User: The target is a DUF2294 family protein from an Actinomycetota bacterium: MPTDQVHLRGGELNAALASAVVGIYRTHLGRGPSSACTLHNDDVVTVVMREVMTNAERSLAISGSGPDVSNMRRLFQDTMETDFRVAVERLTDRKVVAFISGNSVNPDVAVETFILDAAL
The starting antibody Fv is: VH: EVQLQESGPGLVKPSETLSLTCTVSGDSISDSHLNWIRQPPGRALEWMGYITRRGNTEYSLSLRSRITISRDTSKNQYSLRLSSVTAADTAMYYCALSRNYQYYLAYWGQGTTVTVSS VL: DIVLTQSPSSLSASVGDRVTITCRASESLILALEDQLHWFQQKPGKAPKLLIYLADKLRSGVPSRFSGSGSGTDFTLTISSLQPEDFATYYCQQDRYIPFTFGQGTKLEIK
Where do they meet?

Reply: The site spans the target's N-terminal loop (D4 to H7), helical residues from A20 to T27 and D83 to T92, and the loop D93 to K95. H: and L: mark the antibody's heavy and light chains, each numbered sequentially; unprefixed residues are the target's. All structures and binding outcomes here are computed predictions, not measurements.

User: Does H:Y104K+L:A32M leave binding affinity intact?

Reply: No, predicted affinity drops. Originally H:Y104 in CDR-H3 rests against D4, and L:A32 in CDR-L1 against A20 and G23. The mutant has no reliable pose. Methionine may be too large for that close approach to the helix, though either mutation could be responsible.

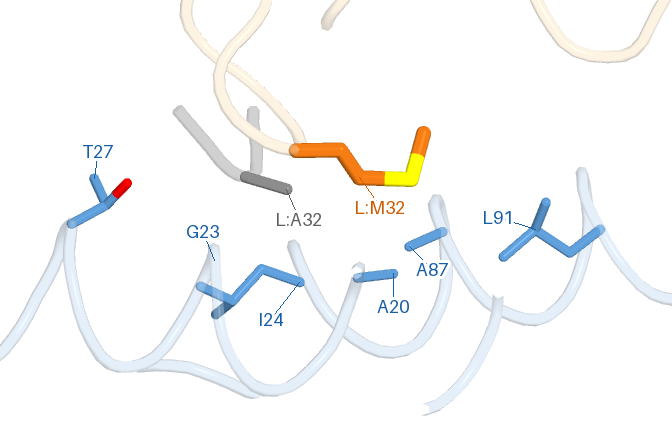
L:A32M near A20, G23 and I24, with the old side chain gray, the new one orange and target residues blue. Here and below, any dashes link polar atoms that lie close in one sampled model; the discussion ignores those that don't recur across predictions.

User: Is complex formation favoured or disfavoured by H:Y107M+L:D95E?

Reply: Disfavoured, in the prediction. Neither residue at H:107 makes steady contact, and L:95 in CDR-L3 keeps its backbone hydrogen bond to R90. The losses lie in CDR-H2, whose hold on D93 loosens, suggesting an indirect effect.

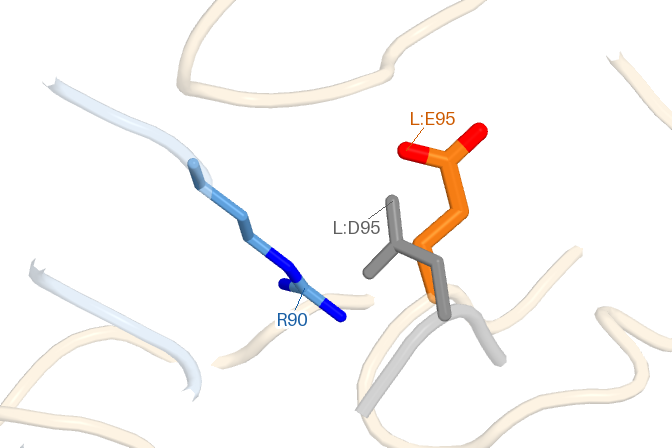
L:D95E beside R90.

User: Should H:R54L+H:Y103T be considered a gain-of-binding mutant?

Reply: No, it is predicted to lose binding. Leucine still touches D93 and R94, and threonine still touches R90, but H:54 and H:N56 both lose their hydrogen bonds to D93. A new salt bridge from H:R53 to D93 apparently cannot compensate.

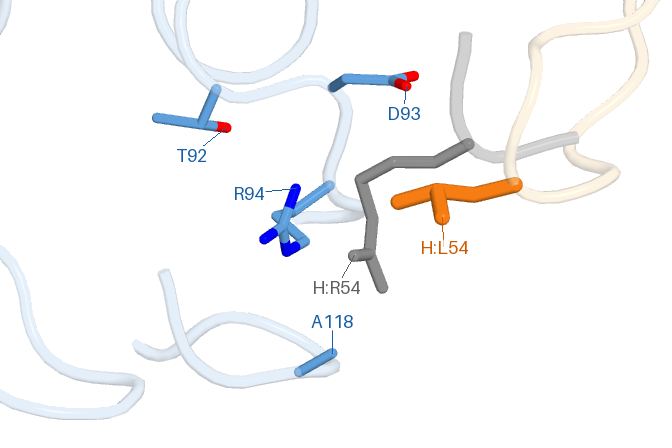
H:R54L beside D93 and R94.

User: Does affinity survive H:Y101W+L:D95T?

Reply: Predicted affinity actually increases greatly, making this the best design so far. H:Y101 in CDR-H3 touches L8 and L91. The larger tryptophan packs against Q5, A20, A87, R90 and L91, hydrogen-bonding to Q5 and, through its backbone, to R90. H:H33 and H:R99 also gain contacts with the N-terminal loop. L:95 keeps its backbone bond, so tryptophan looks the likelier contributor, although it is not isolated.

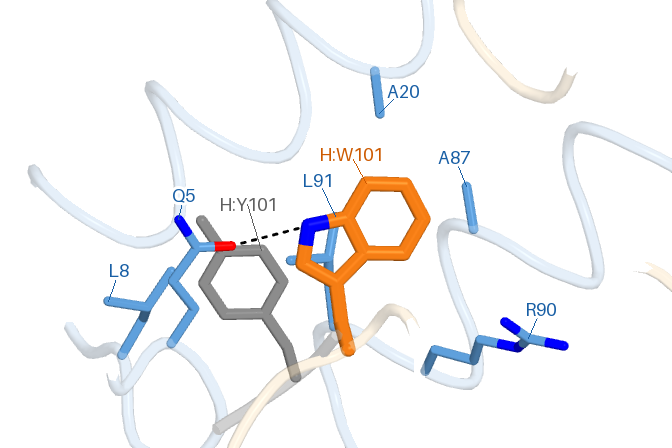
H:Y101W among Q5, A20, A87, R90 and L91.

User: Does H:H33T+H:R99L+L:T95D favour or disfavour the complex?

Reply: It is computed to disfavour it. H:33 loses V6, leucine cannot keep H:R99's salt bridge with D4, and H:W101 loses Q5 and A87. L:95 still bonds to R90. A weaker grip on the N-terminal loop is a plausible cause.

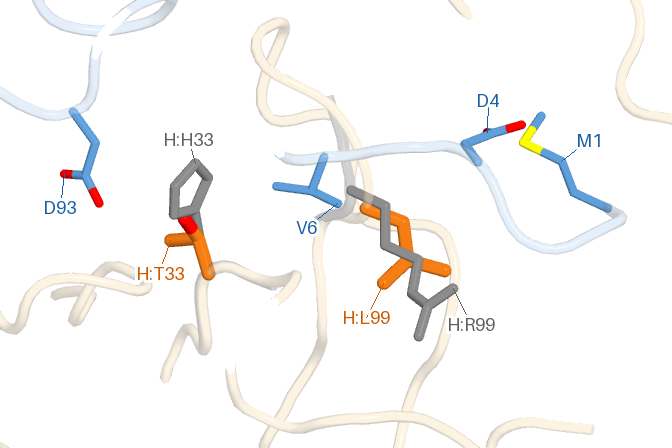
H:R99L and H:H33T near D4 and V6.

User: Is H:T52Y+H:R54N a gain-of-binding mutant?

Reply: No, predicted binding falls sharply, and no dependable pose emerges. Both original CDR-H2 residues hydrogen-bond to D93. Tyrosine may crowd the space threonine fits, while asparagine lacks arginine's reach.

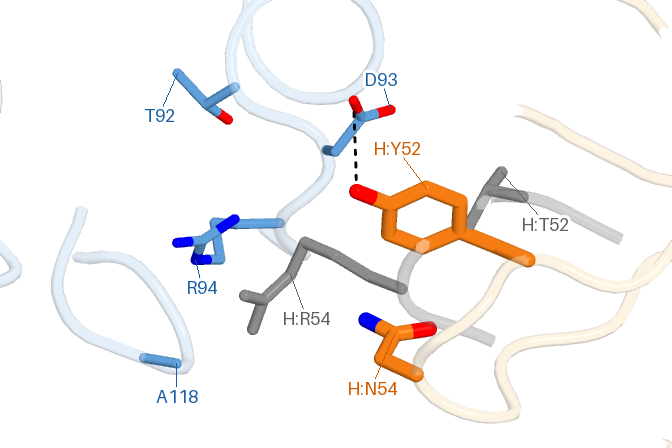
H:R54N and H:T52Y near D93 and R94.

User: Does H:N56R+H:W101Y preserve affinity?

Reply: No, modelled affinity drops. H:56 exchanges its hydrogen bonds to D93 for a salt bridge, lying against the similarly charged K95. Tyrosine touches L8, R90 and L91 but gives up Q5, A20 and A87. That lost packing may outweigh the new charge pair.

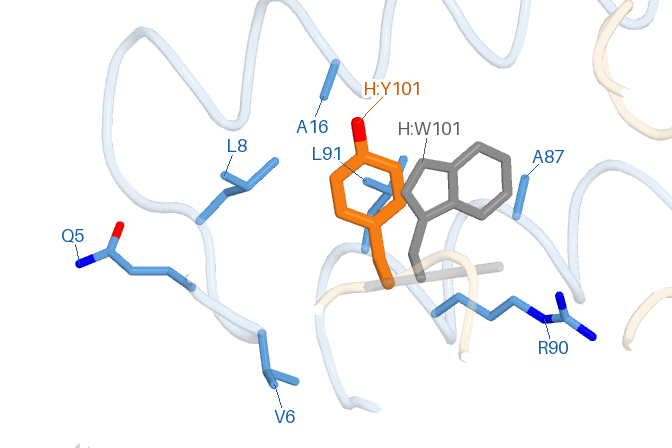
H:W101Y near Q5, L8, A87, R90 and L91.

User: Is complex formation helped or hindered by H:R99D+H:W101Y?

Reply: Hindered, the model predicts. H:99 loses its salt bridge with D4 and backbone bond with Q5, perhaps because aspartate repels D4. Tyrosine again misses Q5 and A20. Both mutants restoring it fare worse, which supports tryptophan, though each has a second mutation.

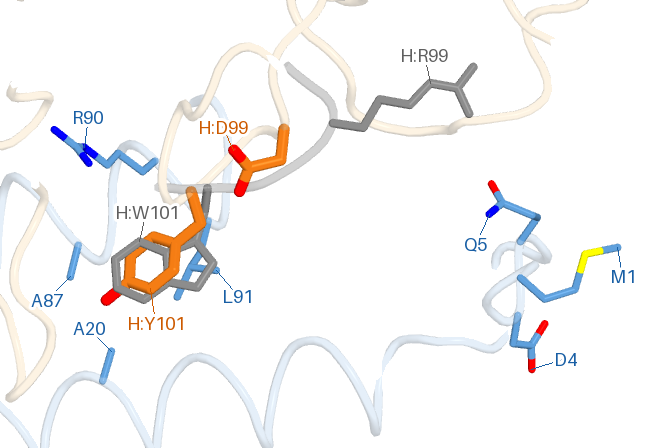
H:W101Y and H:R99D near D4, Q5, A20 and R90.

User: Does H:D31S+L:Y97K count as gaining binding?

Reply: Yes, it gains predicted binding and becomes the best design so far. In CDR-H1, H:D31's hydrogen bond to H7 gives way to serine's faint contact with V6 and H7. L:K97 grazes R90, where tyrosine has no steady contact, and L:R96 adds a backbone bond to R90. These contacts do not clearly explain the gain.

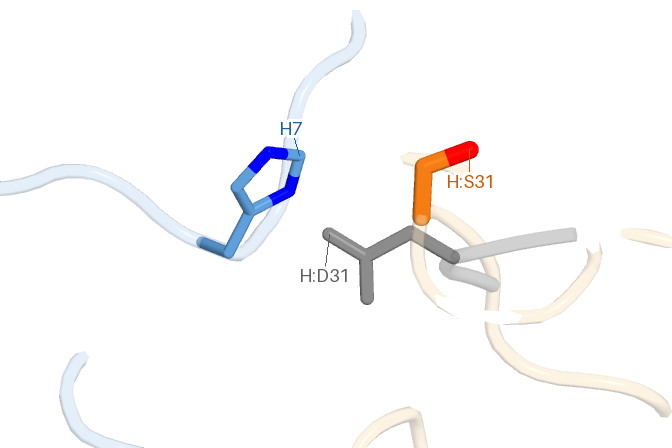
H:D31S beside H7.

User: Is affinity intact with L:T95S+L:R96N?

Reply: No, predicted affinity falls. Both backbone bonds to R90 remain, but neutral asparagine cannot keep L:R96's salt bridge with D83. The pose shifts and H:T52 releases D93, so that bridge may help position the antibody.

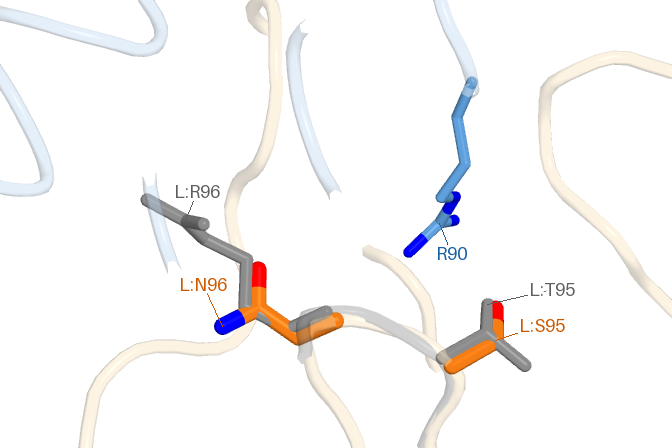
L:R96N and L:T95S near R90, with the old binder laid onto the new pose.

User: Is the complex favoured or disfavoured by H:N56R+H:S98G+H:Q102H?

Reply: Favoured in the prediction, so this is now the best design so far. Where asparagine hydrogen-bonds only to D93, H:R56 forms a salt bridge with it, bonds to the E89 backbone and packs along D93 to K95, despite K95's positive charge. H:98 loses a faint touch on V6, and H:102 still just brushes R90. Arginine's reach may drive the gain, which would suggest its earlier pairing suffered from losing tryptophan.

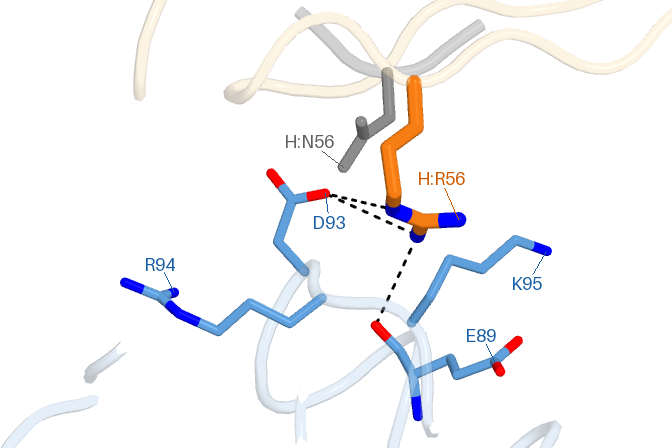
H:N56R beside E89, D93, R94 and K95.

User: Should H:H102Q+L:F100L be considered a gain-of-binding mutant?

Reply: No, it is expected to lose binding. H:102 still grazes R90, and now Q5, while L:100 loses its faint contact with R90 and H:R56 leaves R94. Such small changes offer no clear explanation.

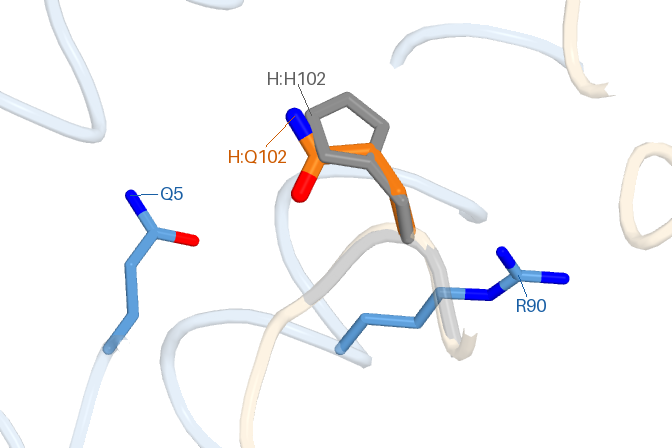
H:H102Q near Q5 and R90.

User: Does L:L31W+L:L33R leave affinity intact?

Reply: No, computed affinity drops. Tryptophan extends L:31's contact from D83 to V86, A87 and R90, but L:33 stops packing against T27, keeping its backbone bond there. L:A32 loses A20, H:W101 its packing on R90, and H:R99 its bridge to D4. Extra bulk in CDR-L1 may displace other contacts.

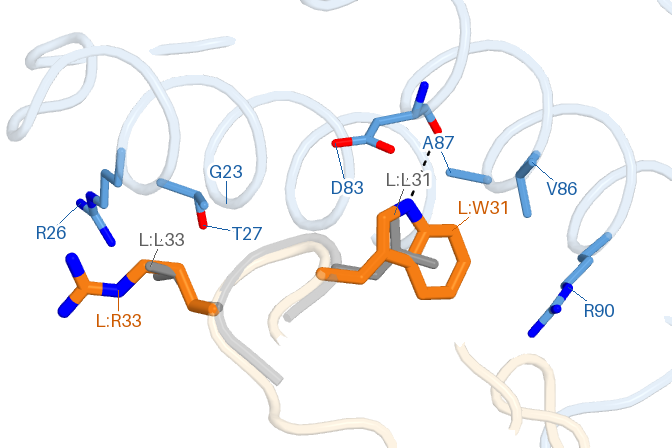
L:L33R and L:L31W near R26, T27, D83 and R90.

User: Does L:L31F+L:L33F favour or disfavour complex formation?

Reply: It strongly disfavours it in the model. L:F31 adds V86 and A87, but L:F33 no longer packs against G23 or T27. L:A32 again loses A20, and CDR-H2 loosens on D93. Leucines seem to fit these helices better than larger side chains.

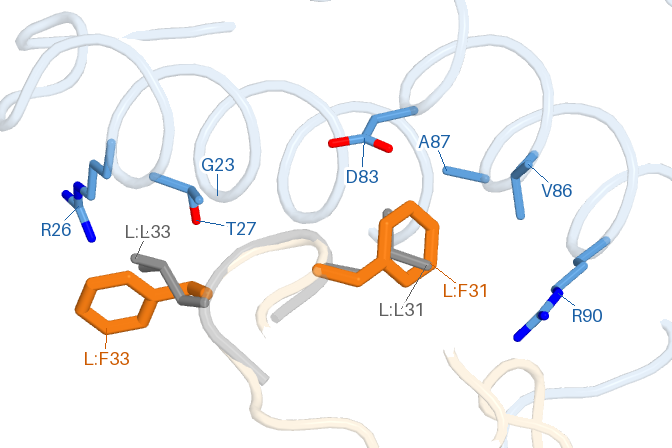
L:L33F and L:L31F near G23, T27, D83 and A87.

User: Does H:R53S+H:Y103F gain binding?

Reply: No, predicted binding is about the same, and the best design so far stays. Serine, like arginine, hydrogen-bonds to H7 and D93, and phenylalanine packs against R90 as tyrosine does. Neither H:53's charge nor H:103's hydroxyl appears essential.

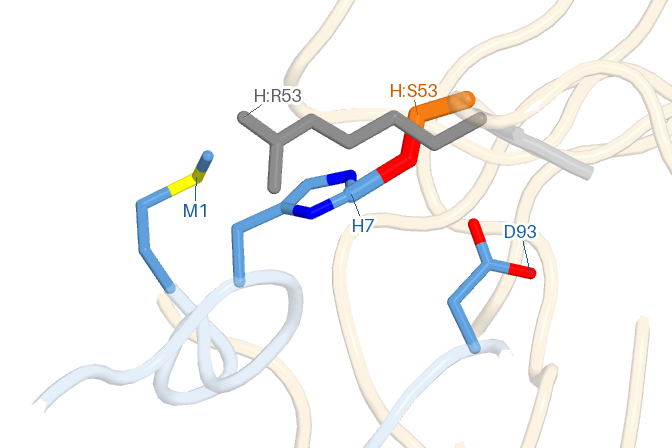
H:R53S near H7 and D93.

User: Which design is best overall?

Reply: The one carrying H:D31S+H:N56R+H:S98G+H:Y101W+H:Q102H+L:D95T+L:Y97K. It has a confidently modelled interface and is predicted to bind far better than the start: VH: EVQLQESGPGLVKPSETLSLTCTVSGDSISSSHLNWIRQPPGRALEWMGYITRRGRTEYSLSLRSRITISRDTSKNQYSLRLSSVTAADTAMYYCALGRNWHYYLAYWGQGTTVTVSS VL: DIVLTQSPSSLSASVGDRVTITCRASESLILALEDQLHWFQQKPGKAPKLLIYLADKLRSGVPSRFSGSGSGTDFTLTISSLQPEDFATYYCQQTRKIPFTFGQGTKLEIK

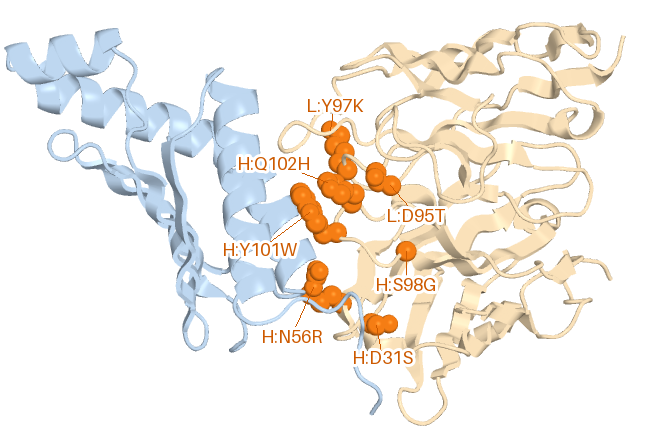
The final complex, with the target pale blue, the binder pale orange and side chains that differ from the start as orange spheres.

User: What does this target want from a binder?

Reply: The predictions favour tryptophan at H:101, packed among A20, A87, R90 and L91, with an aromatic H:103 against R90. Around D93, they favour a small hydrogen-bonding H:T52 and long, polar H:R54 and H:R56, with H:E58 pairing with K95. Arginines at H:99 and L:96 complement D4 and D83, while a small L:A32 between leucines suits the helices.

They argue against enlarging L:31 to L:33 or H:52, removing those salt bridges, or giving up hydrogen bonds to D93 without replacement. Because the mutations come in groups, each single-position preference remains an inference.